# Mutating a nanobody against a carboxyltransferase domain protein

One glutamate stands out on this carboxyltransferase domain-containing protein from Gammaproteobacteria. It sits on a helix, where the starting nanobody both packs against it and hydrogen-bonds to it. Much of the remaining site is leucine and proline.

Target sequence: MHINVKDAGEQAVILYLDDVPTEQSIGQLKVLVEIIQEALDDDLIDTIPSYQSVLVQFNPLTTDHQRVSHRIQSALAQRRYNPPVHTRSQIVRLPVYYDVSVGPDLERIARHHQCEIEQVIERHCMNIYHIYAIGFAPGFAYLGHVDDAIAMPRLEHPRAQVPAGSVAIADHQTAVYPKASPGGWNLIGRCPSPLFQPQQAHSLPFSVGDRIQFMPISQQEFLDLGGSLDDV

Starting nanobody: QVQLQESGGGLVQPGGSLRLSCAASGFTIKDYLTSWVRQAPGEGREWVSSIFSKSGSTYYADSVKGRFTIARDNVKNTLYLLMDSLKSDDTAVYYCARYSYSRNGRSSWGQGTQVTVSS

A model of the two together, with the target as the first chain:
Amino acid sequence: MHINVKDAGEQAVILYLDDVPTEQSIGQLKVLVEIIQEALDDDLIDTIPSYQSVLVQFNPLTTDHQRVSHRIQSALAQRRYNPPVHTRSQIVRLPVYYDVSVGPDLERIARHHQCEIEQVIERHCMNIYHIYAIGFAPGFAYLGHVDDAIAMPRLEHPRAQVPAGSVAIADHQTAVYPKASPGGWNLIGRCPSPLFQPQQAHSLPFSVGDRIQFMPISQQEFLDLGGSLDDV
Amino acid sequence: QVQLQESGGGLVQPGGSLRLSCAASGFTIKDYLTSWVRQAPGEGREWVSSIFSKSGSTYYADSVKGRFTIARDNVKNTLYLLMDSLKSDDTAVYYCARYSYSRNGRSSWGQGTQVTVSS
Repeated sequence: MHINVKDAGEQAVILYLDDVPTEQSIGQLKVLVEIIQEALDDDLIDTIPSYQSVLVQFNPLTTDHQRVSHRIQSALAQRRYNPPVHTRSQIVRLPVYYDVSVGPDLERIARHHQCEIEQVIERHCMNIYHIYAIGFAPGFAYLGHVDDAIAMPRLEHPRAQVPAGSVAIADHQTAVYPKASPGGWNLIGRCPSPLFQPQQAHSLPFSVGDRIQFMPISQQEFLDLGGSLDDV
Repeated sequence: QVQLQESGGGLVQPGGSLRLSCAASGFTIKDYLTSWVRQAPGEGREWVSSIFSKSGSTYYADSVKGRFTIARDNVKNTLYLLMDSLKSDDTAVYYCARYSYSRNGRSSWGQGTQVTVSS
């Protein structure tokens, strides 16, 4: 694992994964986050993984950029060159109710791609997604890659309120809205919102390095999982 | 053939405790999203708690949070609901469920176990 470390403001460094293919970088990011957490222990404030990098925020009262970089590089140097065999991430299946009542952009995506709504749903739920980032907005995980045949630019005019649990597409990314908020992603379905409670990070059904698949459920199954249709 | 069998219900006084069990057969319980759902007389079904397949993350309805604990034993292939500080409002038939993961599929449910909380 080859890591390039750069200073980032007064209390952070950014670690870049050089020359790592996209599919491998997600698995290596998970391992890297674990190494950083162990190496920095109490000096660590947060780790924020991105596409091929990790932002490492540290306590500037107890450490500095040079010590952080040294501790991370030393921990990496002690590591055998072992790809994550048998540490392969599991597929986490997220239940989604796909319907025009909760996914008002389904028809527009189907028209744009000259296909049926059922084909939009099939391509979305059959694909396996990787987590690009967690923690930029608490509980909001950016997943990719969305199939080109259903990819869709953000709405020109965002909705004032997107319901919690809404499943959405923007460009080649998909996500679940963890809470009601304004948003410009194309809505295609709804996950039962009790399964996404961002106030407790450990309550998320997945972590960095997991693979995600969206699994269609019936309206009754959605309600039986604590989903709400009161706003419909 | 998928089967779910609940047990452990009964009559209990307010403030009491019970442990419900759901023995699963025909599938591996850790591989599925599984839940407890209850139905009081004359009311619709109310979601109580869920546990995710792989992560083991647990979720609770606000009405039971802090009082109930969902757990599973992967060796016994059994789902549990540990209920503490029971109230009269907890009186219901409790079901365990496994979700189908299909738009045309149906969840698998047990026959239910009666919990009655009365003084």

All structures here are modeled, so read every binding effect as a prediction rather than a measurement. Numbering is sequential along each chain and follows no antibody scheme.

That glutamate, Glu221, shares its helix with Asp224 and Leu225, facing the binder's CDR3 loop and framework. CDR2 covers a hydrophobic patch formed by target Leu94, Pro95, Leu195 and Pro205. Each variant is built on the best design so far, called the reference.

## Y101S and R103M

Y101S with R103M brings a steep decline in predicted affinity from the starting reference. In CDR3, Tyr101 originally rests on target Met215, while Arg103 contacts target Ile121 and Pro216 and hydrogen-bonds to the backbone of Tyr98. The variant cannot be placed reliably, and the two effects cannot be separated.

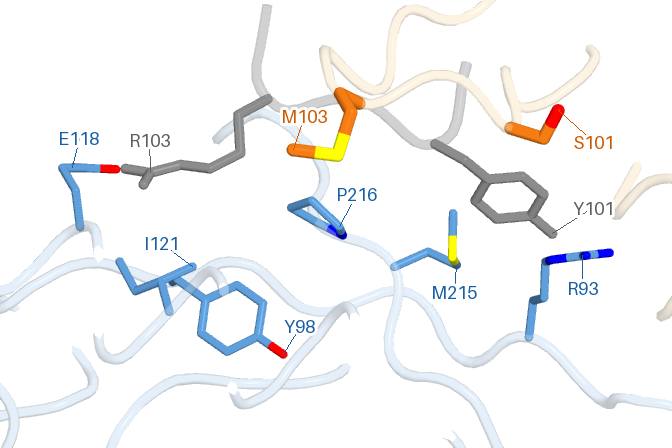
Y101S and R103M overlaid on the reference pose near target Tyr98, Ile121 and Met215, with old side chains gray, new ones orange and target residues blue. Each close-up shows one of several predicted models, with close polar atoms joined by dashes; some don't hold up in repeat predictions, and the text doesn't count them.

## F52L

With F52L included, the binder is expected to fall far short of the reference. Phe52 in CDR2 touches all four residues of the hydrophobic patch, whereas the leucine variant has no dependable pose. Leucine is also hydrophobic, so the ring's breadth probably matters.

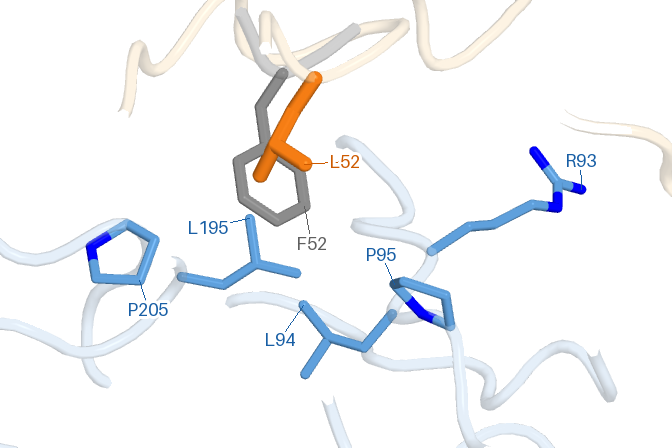
F52L beside target Leu94, Pro95, Leu195 and Pro205.

## Y99W

Should the binder carry Y99W, its predicted affinity rises. Tyr99 in CDR3 lies against target Glu221 and Leu225, and tryptophan extends that contact to Asp224. Broader coverage of the helix plausibly outweighs a lost hydrogen bond from binder Ser100 to Glu221. This variant becomes the reference.

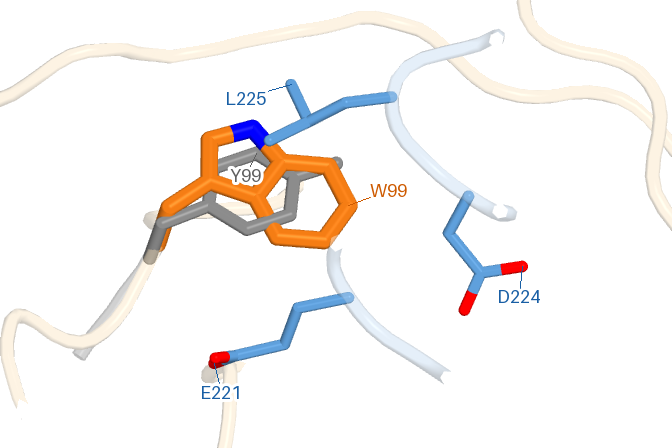
Y99W beside target Glu221, Asp224 and Leu225.

## W99E and Y101W

The thing to know about W99E with Y101W is that it greatly weakens the modeled interaction. Trp99 covers the helix and Tyr101 meets target Arg93 and Met215, but their replacements yield no trustworthy pose. Glutamate may be repelled by the acidic helix, and extra bulk at 101 could also hurt.

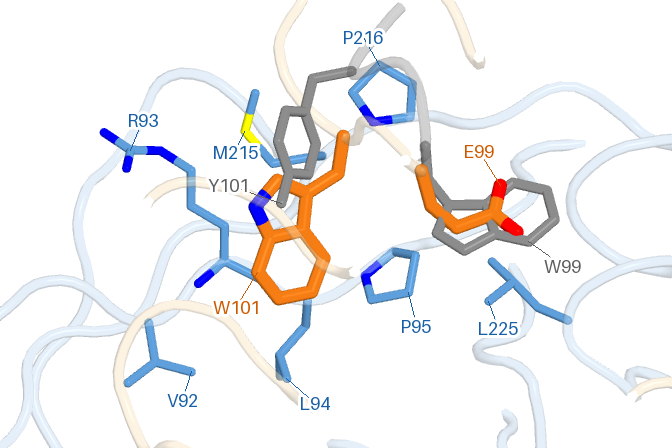
W99E and Y101W overlaid on the reference pose near target Arg93, Met215 and Leu225.

## W99N

W99N registers a decline in computed affinity from the reference. Asparagine only grazes target Ile217 and Glu221, giving up the tryptophan's broad packing. Binder Ser100 and Ser107 gain hydrogen bonds to Glu221, apparently too little compensation.

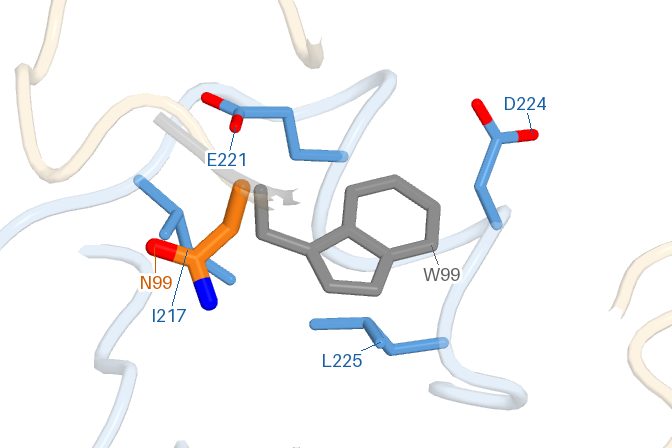
W99N near target Ile217, Glu221, Asp224 and Leu225.

## F52L and S102G

As long as F52L and S102G are included, the binder is predicted to trail the reference badly. Phe52 covers the hydrophobic patch, and Ser102 in CDR3 lightly touches the target around Pro216. No reliable pose emerges, as with F52L alone, so the glycine's effect is unknown.

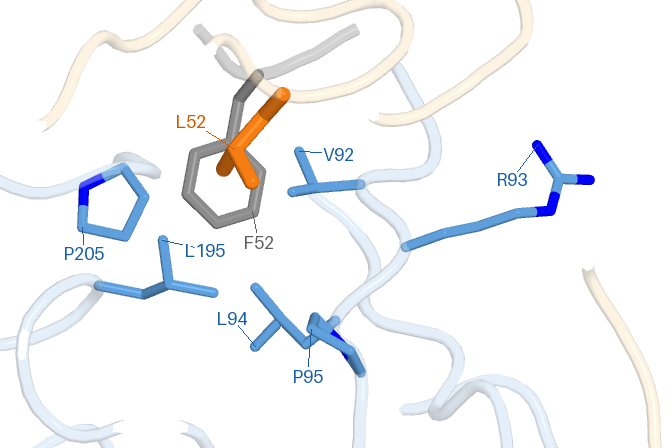
F52L among target Val92, Leu94, Leu195 and Pro205.

## F52Y and K54R

Should CDR2 carry F52Y and K54R, affinity is expected to rise. Tyr52 keeps the ring's packing and adds a hydrogen bond to the backbone of target Leu195. Arg54 settles against target Gln90, which lysine only brushes. Both mutations enter the reference, though this comparison cannot divide the credit.

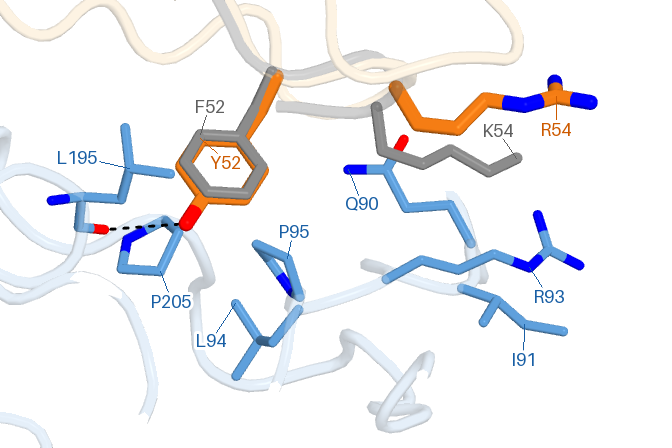
F52Y and K54R near target Gln90, Leu94, Leu195 and Pro205.

## Y52F

The point about Y52F is that it weakens the predicted interaction. Phenylalanine still contacts target Leu94, Leu195 and Pro205 but cannot make the hydrogen bond to Leu195. Because binder Arg54 stays, this reversal isolates the value of the tyrosine hydroxyl, and Tyr52 is retained.

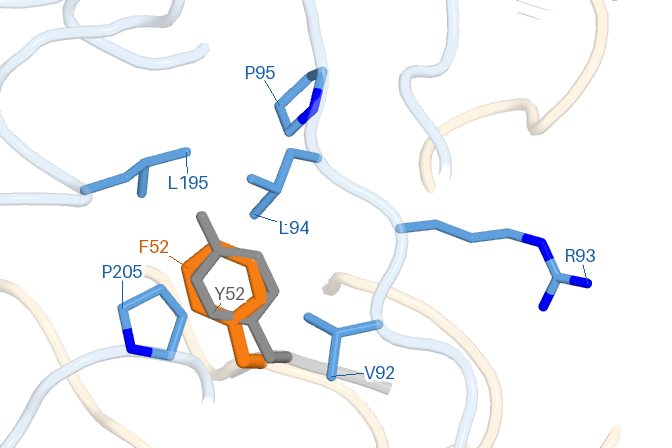
Y52F beside target Leu94, Leu195 and Pro205.

## Y59W and G105S

For Y59W with G105S, the prediction is a sharp decline from the reference. Tyr59 in CDR2 hydrogen-bonds to the backbone of target Ser203 and Leu204; tryptophan bonds to that of Pro194 instead. The binder shifts, and its Tyr52 loses the bond to Leu195. Position 105 in CDR3 goes from faint contact to no steady contact. The larger ring may force the shift, although losing glycine's flexibility could contribute.

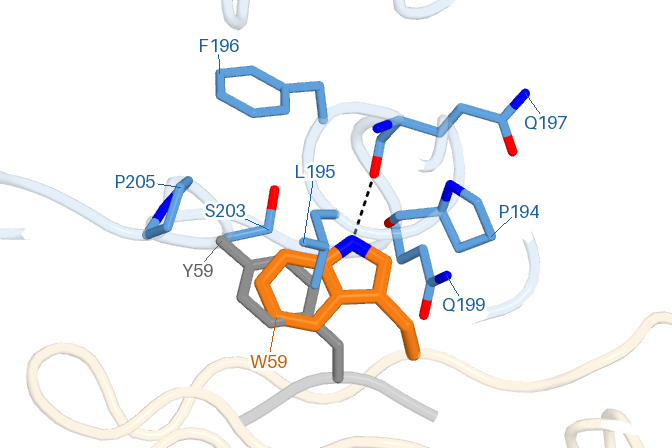
Y59W near target Pro194, Leu195, Ser203 and Pro205.

## S57L and W99N

With S57L and W99N included, the binder is expected to underperform the reference. Position 57 in CDR2 trades a hydrogen bond to the backbone of target Leu204 for packing against Pro205. Asn99 meets target Ile217 instead of covering the helix. W99N is unfavorable alone, so Leu57 need not be at fault.

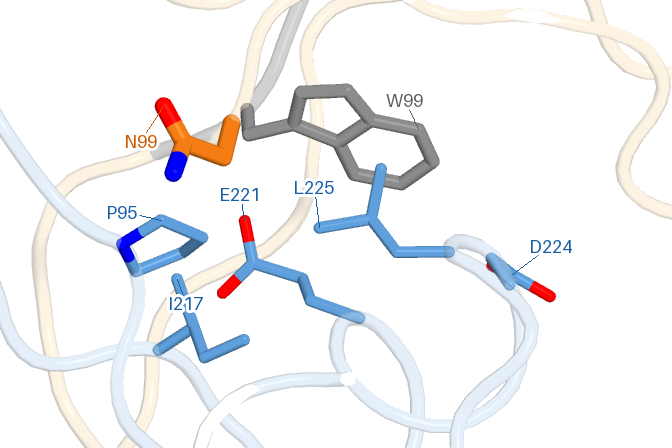
W99N among target Ile217, Glu221 and Leu225.

## I29L and Y101G

Should the binder carry I29L and Y101G, its computed affinity rises. Position 29 in CDR1 makes no lasting target contact before or after. Gly101 gives up tyrosine's packing against target Arg93 and Met215 and merely skims Met215 and Pro216. The contacts do not explain the gain, though the loops may sit more comfortably. Both mutations carry forward.

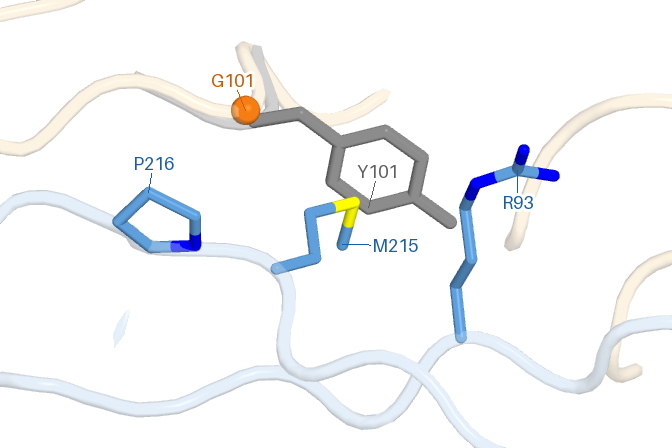
Y101G beside target Arg93, Met215 and Pro216.

## W99F and R106Y

Together, W99F and R106Y weaken the modeled interaction. Phe99 reaches the same helix residues as tryptophan, and CDR3 position 106 only brushes target Glu221 either way. The smaller ring may bury less surface, but neither mutation is tested alone.

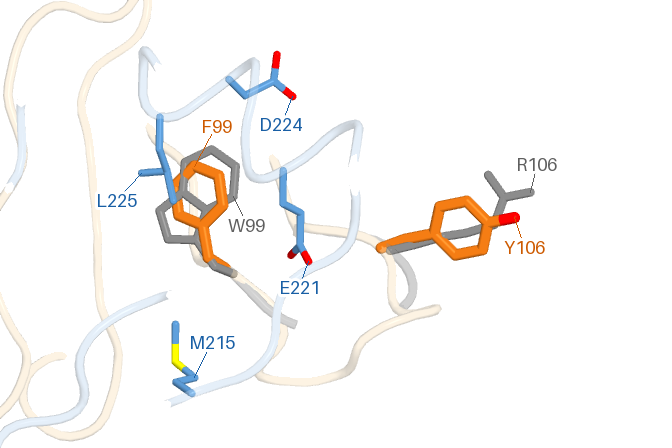
W99F and R106Y near target Glu221, Asp224 and Leu225.

## Y52V and R54W

Y52V with R54W marks a large drop in predicted affinity from the reference. Valine scarcely reaches the hydrophobic patch and loses the bond to target Leu195. Trp54 gains packing against target Gln90 and Ile91. Losing the ring at 52 is the likelier cause, given the F52L result.

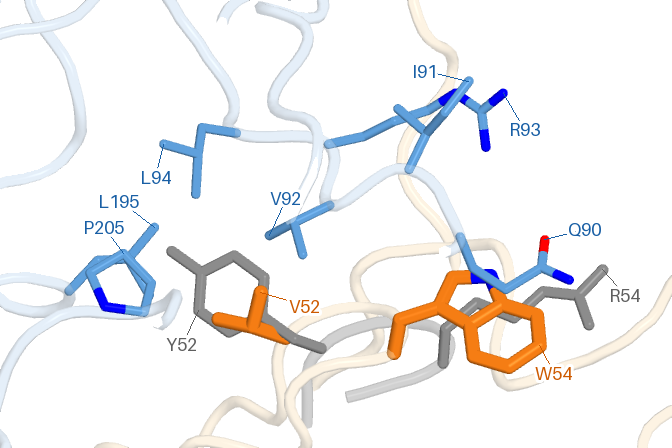
Y52V and R54W near target Gln90, Ile91, Leu195 and Pro205.

## G101L

As long as G101L is present, the binder is predicted to lag far behind the reference. Where glycine hardly meets the target, leucine contacts Arg93, Pro95 and Met215, and its backbone hydrogen-bonds to Arg93. However, the pose moves, separating binder Leu33 from target Pro95 and binder Trp47 from target Leu195. The local gains seem to cost the wider fit.

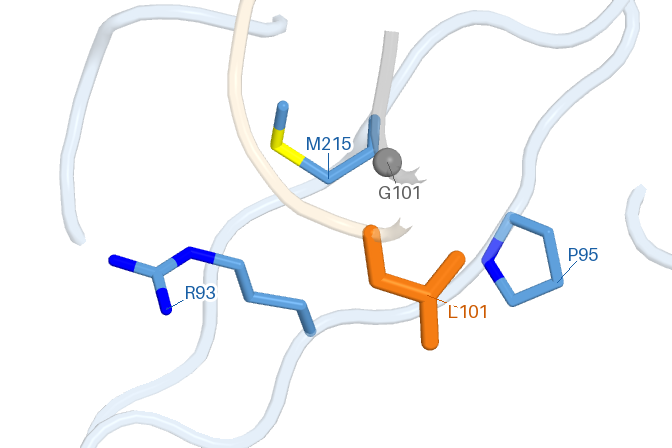
G101L near target Arg93, Pro95 and Met215, with the reference binder overlaid on the new pose.

## S53I

Should the binder carry S53I, its modeled affinity falls steeply. Ser53 in CDR2 only grazes target Ile91. Isoleucine presses against target Arg93, while binder Ser57 loses contact with Pro205. A branched side chain beside Tyr52 may disturb the loop, but these modest changes do not explain so large a loss.

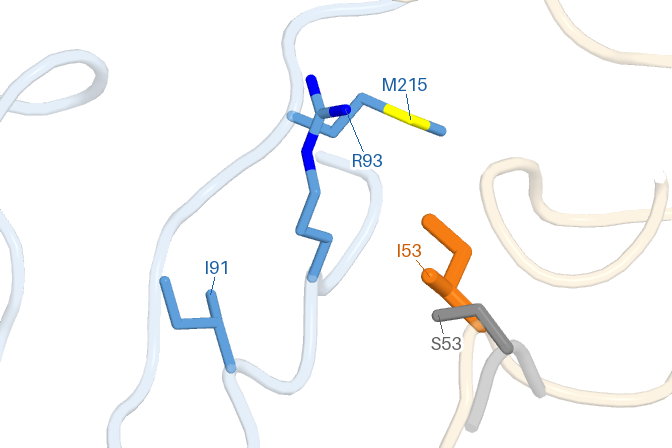
S53I near target Ile91, Arg93 and Met215.

## R103F

The thing to know about R103F is that it weakens the computed interaction. Phenylalanine keeps contact with target Ile121 and adds packing against Tyr98 and Pro216, but forfeits arginine's bond to the Tyr98 backbone. The backbone bond between binder Ser102 and target Ser218 also disappears, suggesting that these polar links help anchor CDR3.

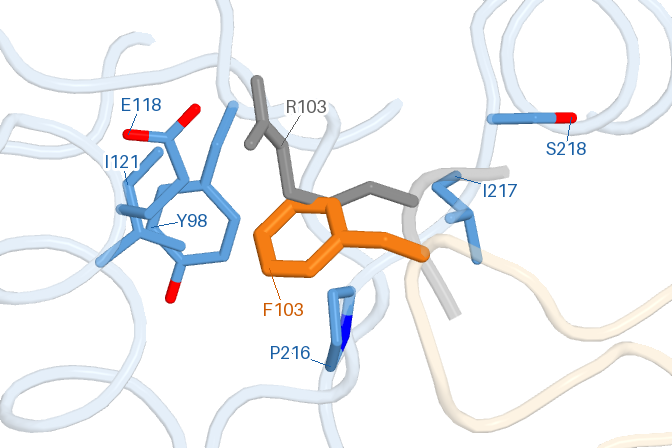
R103F beside target Tyr98, Ile121, Pro216 and Ser218.

## S57V and T58D

S57V with T58D shows no clear departure from the reference in predicted affinity. In CDR2, Val57 keeps serine's contact with target Pro205 and adds His202, while position 58 stays at the fringe near target Gln200. The reference is unchanged.

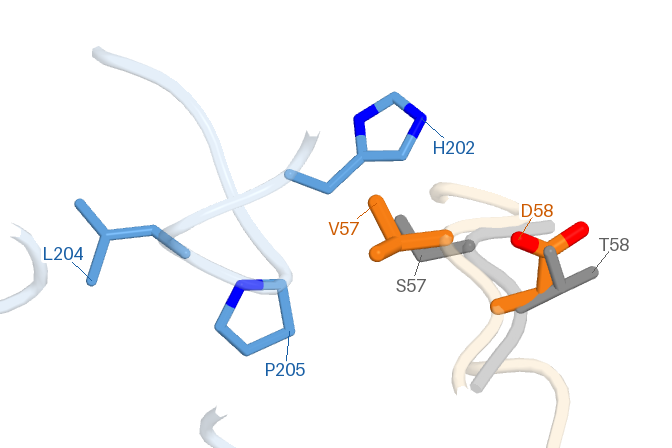
S57V and T58D near target His202, Leu204 and Pro205.

## The resulting design

The best design combines I29L, F52Y, K54R, Y99W and Y101G. Its interface is modeled with confidence, and it is predicted to bind far better than the starting nanobody.

Final sequence: QVQLQESGGGLVQPGGSLRLSCAASGFTLKDYLTSWVRQAPGEGREWVSSIYSRSGSTYYADSVKGRFTIARDNVKNTLYLLMDSLKSDDTAVYYCARWSGSRNGRSSWGQGTQVTVSS

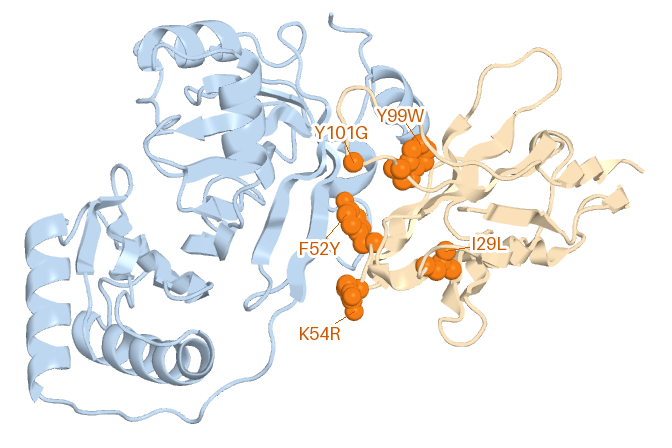
The whole complex, with the target pale blue, the binder pale orange and the changed side chains as orange spheres.

## What this target wants

The predictions favor two aromatic anchors on the binder. Tyrosine at 52 covers target Leu94, Leu195 and Pro205 while hydrogen-bonding to the backbone, and tryptophan at 99 spans target Glu221, Asp224 and Leu225. They also favor keeping binder Tyr59 and Arg103, which pair packing with bonds to the target backbone. The framework, never varied here, adds packing from Trp47 and Trp109 and a salt bridge from Arg45 to target Asp224.

Beside the anchors, small residues fare best: serine at 53 and glycine at 101, the latter introduced together with Leu29. Positions 57 and 58 tolerate some change. The predictions argue against shrinking either anchor, trading the hydrogen bond at 103 for hydrophobic contact, or adding bulk that shifts the binder across the site.